Substitutions in a minibinder against Gp37

The binder covered a patch of strands and loops on the Gp37 protein of Betaproteobacteria, where nonpolar side chains lay among charged and polar ones. All structures and outcomes here came from prediction rather than measurement, and real binding may differ.

Target sequence: MIDTRAVLKDVAERLRAAIPEVEVALTPERPQAWRLNHPRAALLVAYGGSRYGDARDADLVVQERVLRVHVYVVARALHDAYGAVPLVDAAADALLGLRATNCGRMRLVSDRFVSEEAGIWTYELVFEAETLAIEDRDLSAVPRLARVTADYGFEQEAPP

Starting binder sequence: GKPLSKLDQRFVDLGLLVIRNNTENTIEKVAASKSPEEAAELIESYMKQFRQIERALVEFLRSQ

Predicted structure:
Amino acid sequence: MIDTRAVLKDVAERLRAAIPEVEVALTPERPQAWRLNHPRAALLVAYGGSRYGDARDADLVVQERVLRVHVYVVARALHDAYGAVPLVDAAADALLGLRATNCGRMRLVSDRFVSEEAGIWTYELVFEAETLAIEDRDLSAVPRLARVTADYGFEQEAPP
Amino acid sequence: GKPLSKLDQRFVDLGLLVIRNNTENTIEKVAASKSPEEAAELIESYMKQFRQIERALVEFLRSQ
Repeated sequence: MIDTRAVLKDVAERLRAAIPEVEVALTPERPQAWRLNHPRAALLVAYGGSRYGDARDADLVVQERVLRVHVYVVARALHDAYGAVPLVDAAADALLGLRATNCGRMRLVSDRFVSEEAGIWTYELVFEAETLAIEDRDLSAVPRLARVTADYGFEQEAPP
Repeated sequence: GKPLSKLDQRFVDLGLLVIRNNTENTIEKVAASKSPEEAAELIESYMKQFRQIERALVEFLRSQ
């Protein structure tokens, strides 16, 4: 049903549109090797996990899902126009109410200071969106018998 | 028949909200699409998602 990466891409696209003056990316595969190369700042989008409700079904397995998205603000200043604090507010304004694919509207959960190292300030925002986790009952999950048509010449269709 | 519980109503409301949001997104994306083929793919994806949610909601309601 839901593609978690599609939600992350929607978030990144909204941030790029709202804040074109900074780098926006998904969190790198090797976060320890990542460095801020942009002259101002970067916004890094990460999947923060999900919570799942009880199954609610007679036929399909269906659960409520609360999906978390983290945005890390990494900036070379704190209070300047593109400093970490204004960027936290800008990211919050950009994403509040976002209609990510297959989700309800995104809501703010928290923000916090993470670290400062050598003049690079890092803050974290956490957002949530609600969705459903639904069993993917494909028509191909209904068995069909293989057909052999060559020299033996028989053909069999799966029953309905 | 009895009315839905508050928890069951919230579950149904979430499904309907997701459908509404997907509809609004699809309208916007189709309007911004660069080709008829891109628009067709967006509509096909929307309809697949709609059918999955519809099945989940209807089957749940009929099991009450």

The 64-residue binder met this surface with two helices. The first ran from target R56 past L132 to N102 and R99, and the second lay against target M1, L60 and I134. Each variant was built on, and compared with, the best design so far, called the incumbent.

1. V18I lengthened a first-helix valine that rested against target N102 and C103. The predicted outcome was a gain in binding. I18 kept both contacts and also reached target T131 and L132, so the extra carbon probably filled space between loop and strand. V18I was carried forward.

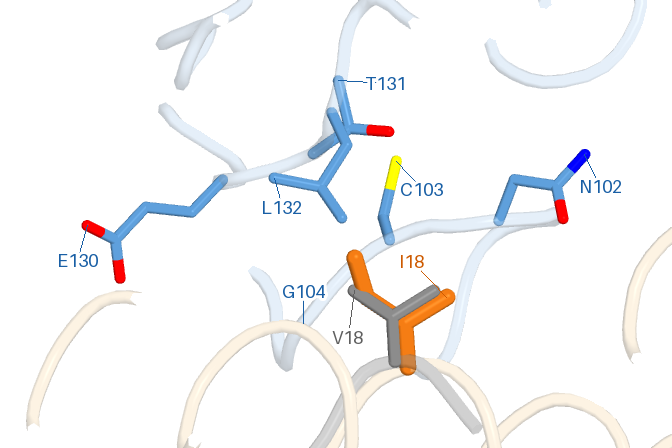
V18I beside target N102, C103, T131 and L132, with the old side chain gray, the new one orange and target residues blue. Throughout, dashed lines are the polar contacts of just the one model drawn; only those that persist from model to model count as bonds in the text.

2. F11I removed a first-helix aromatic ring that lay against target R56, V62, E64 and L132. In the modelled complex, this was an affinity-reducing change. I11 touched only R56, and binder A56 lost target V62. The smaller side chain apparently left the patch poorly covered, and F11 stayed.

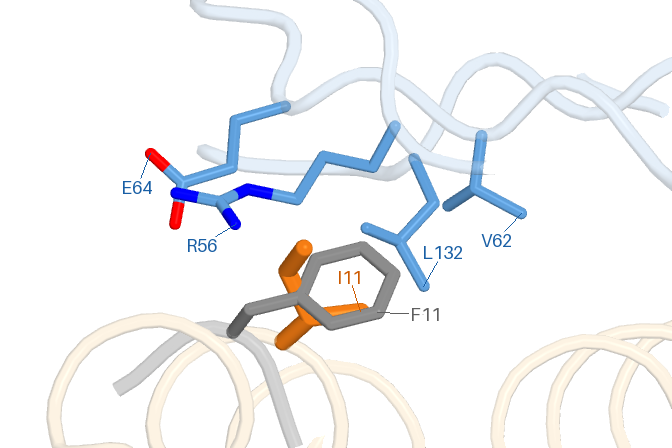
F11I with target R56, V62, E64 and L132.

3. F60V shrank a second-helix residue that leaned on target R56. Affinity was expected to stay about the same. Valine still reached R56, while binder F11 and L14 picked up contacts nearby, suggesting that this ring was dispensable. The incumbent was retained.

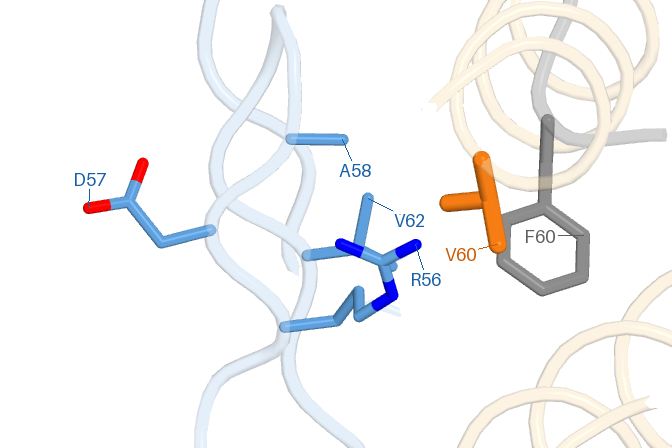
F60V with target R56, D57, A58 and V62.

4. N22D/Q49D made two amides acidic. Binder N22, on the first helix, had hydrogen-bonded to the backbone and side chain of target N102, and Q49, on the second, had packed against it. Swapped into the incumbent, the pair did not appreciably alter predicted binding and was set aside. D49 gained a hydrogen bond to the N102 side chain while D22 lost one, so the effects may have cancelled.

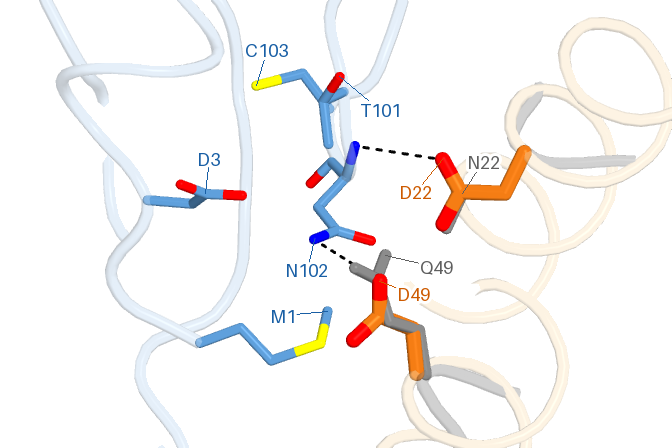
N22D/Q49D around target T101, N102 and C103.

5. Q49D was tried alone, replacing the glutamine that touched target N102. Binding rose, according to the model. D49 again packed against N102 and hydrogen-bonded to it, now with binder N22 intact. The short carboxylate probably made a well-placed acceptor, and the comparison implied that N22D had offset its benefit. The incumbent became V18I/Q49D.

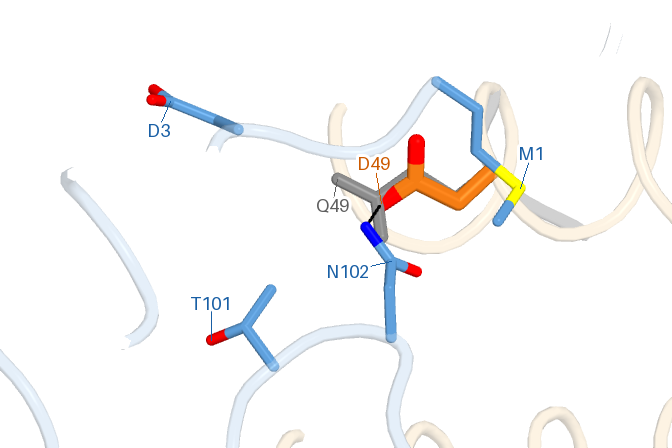
Q49D with target M1, D3, T101 and N102.

6. F11I was made in this new incumbent, where the ring still covered target R56, V62, E64 and L132. The computed outcome was a loss of binding. I11 held R56 and E64 but missed V62 and L132, and binder A56 again lost V62. Reduced nonpolar contact was the likely cost, and the variant was dropped.

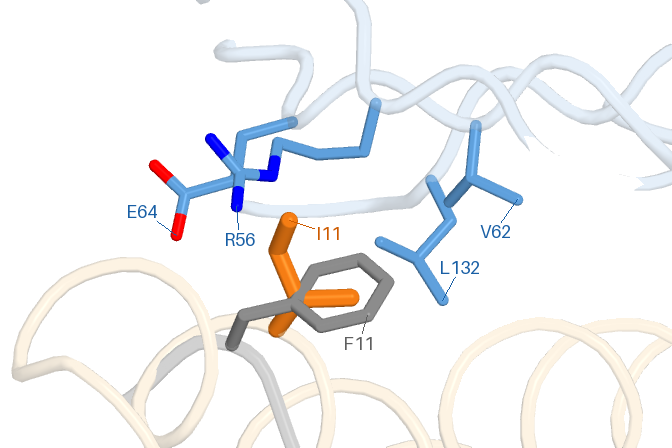
F11I near target R56, V62, E64 and L132.

7. F11I/F60V replaced both rings that flanked target R56, of which F11 had also touched V62, E64 and L132. In the modelled complex, this was a strongly affinity-enhancing change. I11 packed against R56 and V62, while V60 only grazed the target. Binder D8, R10 and L14 gained packing against target R56, E64 and T131, respectively, although binder A56 lost target V62 and S63 lost a hydrogen bond to the target D57 backbone. F11I alone had been unfavorable and F60V neutral in an earlier incumbent, so the gain appeared to need both. Shrinking the two together perhaps let the helices settle differently around R56. Both were carried forward.

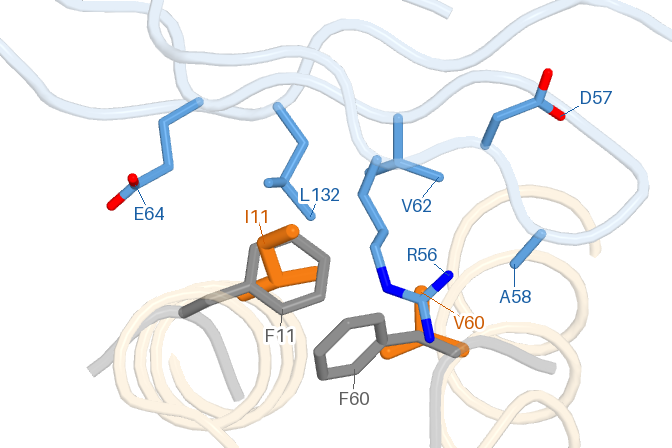
F11I/F60V with target R56, A58, V62, E64 and L132.

8. R55S shortened a second-helix arginine that lay on target L60. Affinity was predicted to stay put. Serine scarcely reached L60, and binder Q52 lost its hydrogen bond to target D136, suggesting that neither contact contributed much. R55 remained.

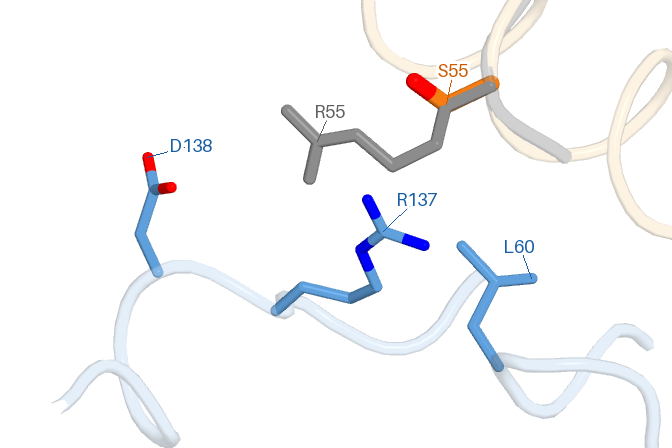
R55S with target L60, R137 and D138.

9. K29R exchanged a first-helix lysine that only brushed target D10 and T101. Placed in the incumbent, it left computed binding essentially unaltered. Arginine formed a salt bridge with D10, but a pair at the rim may gain little over interacting with water. The substitution was not kept.

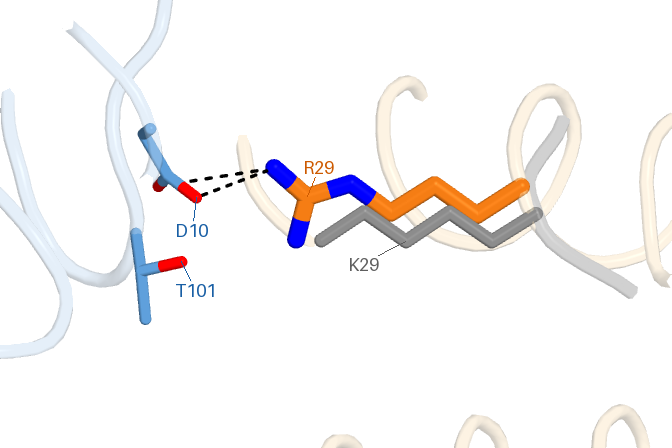
K29R with target D10 and T101.

10. R10Y was tried at a first-helix arginine that packed against target E64 and formed a salt bridge with it. Modelled binding dropped. Tyrosine still touched E64 and hydrogen-bonded to it, but a neutral hydroxyl probably could not replace the charge pairing. Binder L14 also lost target T131, and R10 was retained.

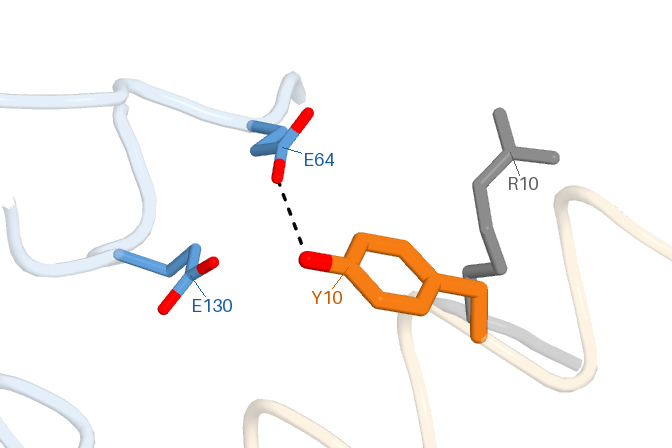
R10Y with target E64 and E130.

11. N22S shortened the asparagine that hydrogen-bonded to both backbone and side chain of target N102. The predicted result was weaker binding, so N22 stayed. Serine made both kinds of bond too, and the contacts did not explain the loss.

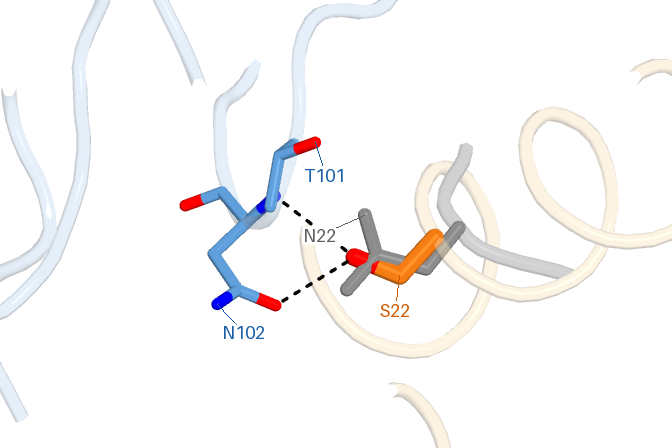
N22S with target T101 and N102.

12. I53V trimmed a second-helix residue that rested on target M1. In the computed complex, the change was affinity-neutral. Valine made only glancing contact with target M1 and I134, so close packing here seemed to matter little. The incumbent stood.

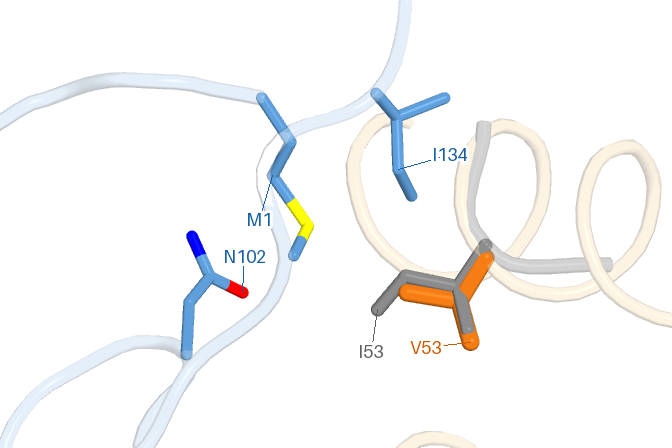
I53V with target M1, N102 and I134.

13. R55E reversed the charge of the binder residue lying on target L60. Affinity was expected to remain much as before. Glutamate kept that contact and added a salt bridge to target R137, while binder Q52 lost its bond to target D136. The trade may have been even, or both interactions minor. R55E was not adopted.

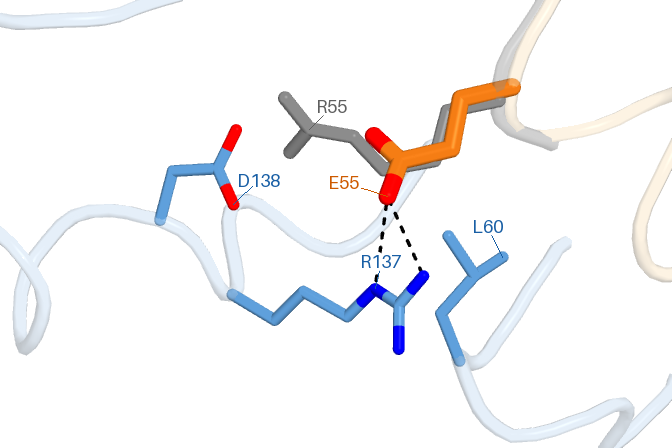
R55E with target L60, R137 and D138.

14. L14H put a polar ring in place of a first-helix leucine that packed along target E130, T131 and L132. Swapped into the incumbent, it impaired predicted binding. Histidine hydrogen-bonded to target E64 and E130 but gave up the packing, and binder Q52 lost its contacts with target M1 and D136. The new bonds probably did not repay the lost nonpolar cover on the strand. L14 was kept.

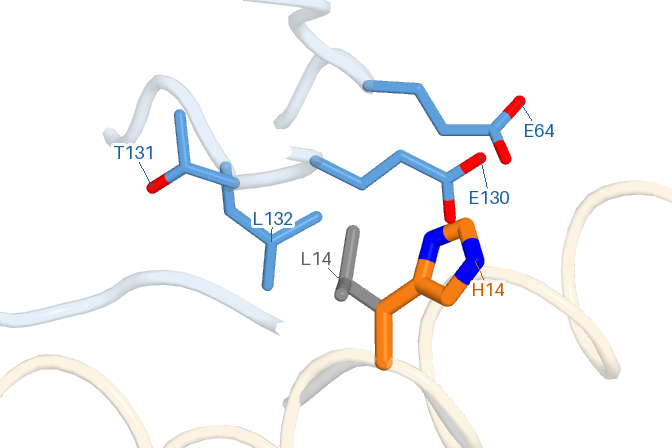
L14H with target E64, E130, T131 and L132.

15. E59R was tried at a second-helix glutamate that touched target A58 and sat near the like-charged target D59. Binding held steady in the model. Arginine paired with D59 and reached target L60, but also approached target R137, plausibly exchanging one repulsion for another. Binder E59 stayed.

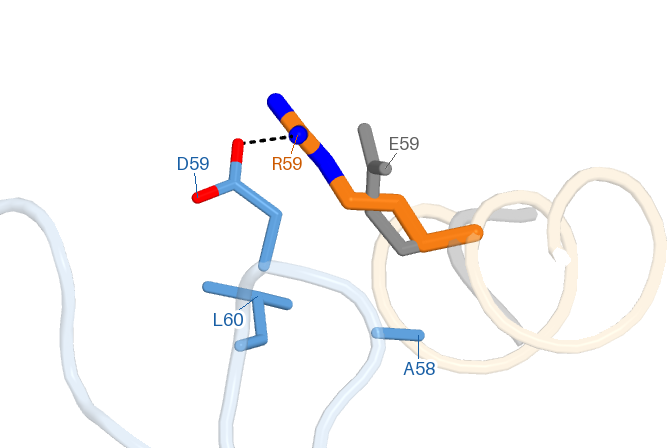
E59R with target A58, D59 and L60.

16. R55D placed a short acidic side chain where arginine had touched target L60. The predicted outcome was no real change in binding. Binder D55 and E59 both formed salt bridges with target R137, while the L60 contact and the bond from binder Q52 to target D136 disappeared. As with serine and glutamate, the position appeared tolerant, and the incumbent was unchanged.

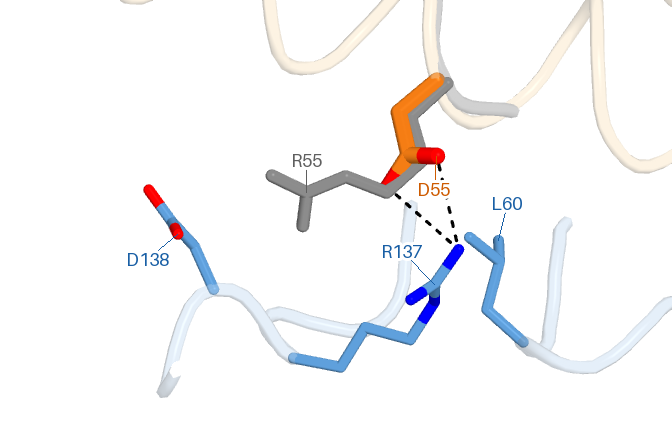
R55D with target L60, R137 and D138.

The best design overall was variant 7, which carried F11I/V18I/Q49D/F60V. It was predicted to bind far better than the starting design, and its interface was modelled with confidence.

Final binder sequence: GKPLSKLDQRIVDLGLLIIRNNTENTIEKVAASKSPEEAAELIESYMKDFRQIERALVEVLRSQ

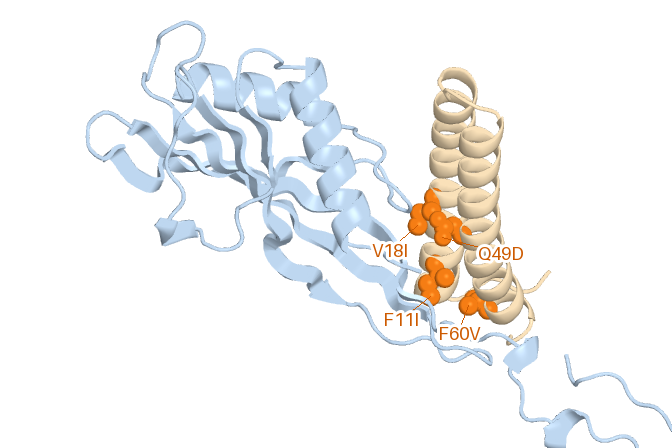
The whole final complex, with the target pale blue, the binder pale orange and the side chains of F11I/V18I/Q49D/F60V as orange spheres.

For this target, the predictions favored aliphatic side chains along the strand bearing T131 and L132, with leucine at binder position 14 and isoleucine at 18. Around target N102 they favored specific hydrogen-bonding partners, asparagine at binder position 22 and aspartate at 49. Opposite target E64, they preferred arginine to tyrosine at binder position 10. Near target R56 and V62, the favored arrangement was isoleucine at binder position 11 together with valine at 60. The final model also paired binder D8 with target R56, and binder N21, E24 and N25 with target R99, although no variant tested these positions.

The predictions argued against placing isoleucine at binder position 11 while F60 remained, trading the packing of L14 for hydrogen bonds, removing the charge of R10, or replacing N22 with serine or, probably, aspartate. The substitutions tried at binder positions 29, 53, 55 and 59 were tolerated, but the new salt bridges among them brought no clear gain in predicted affinity.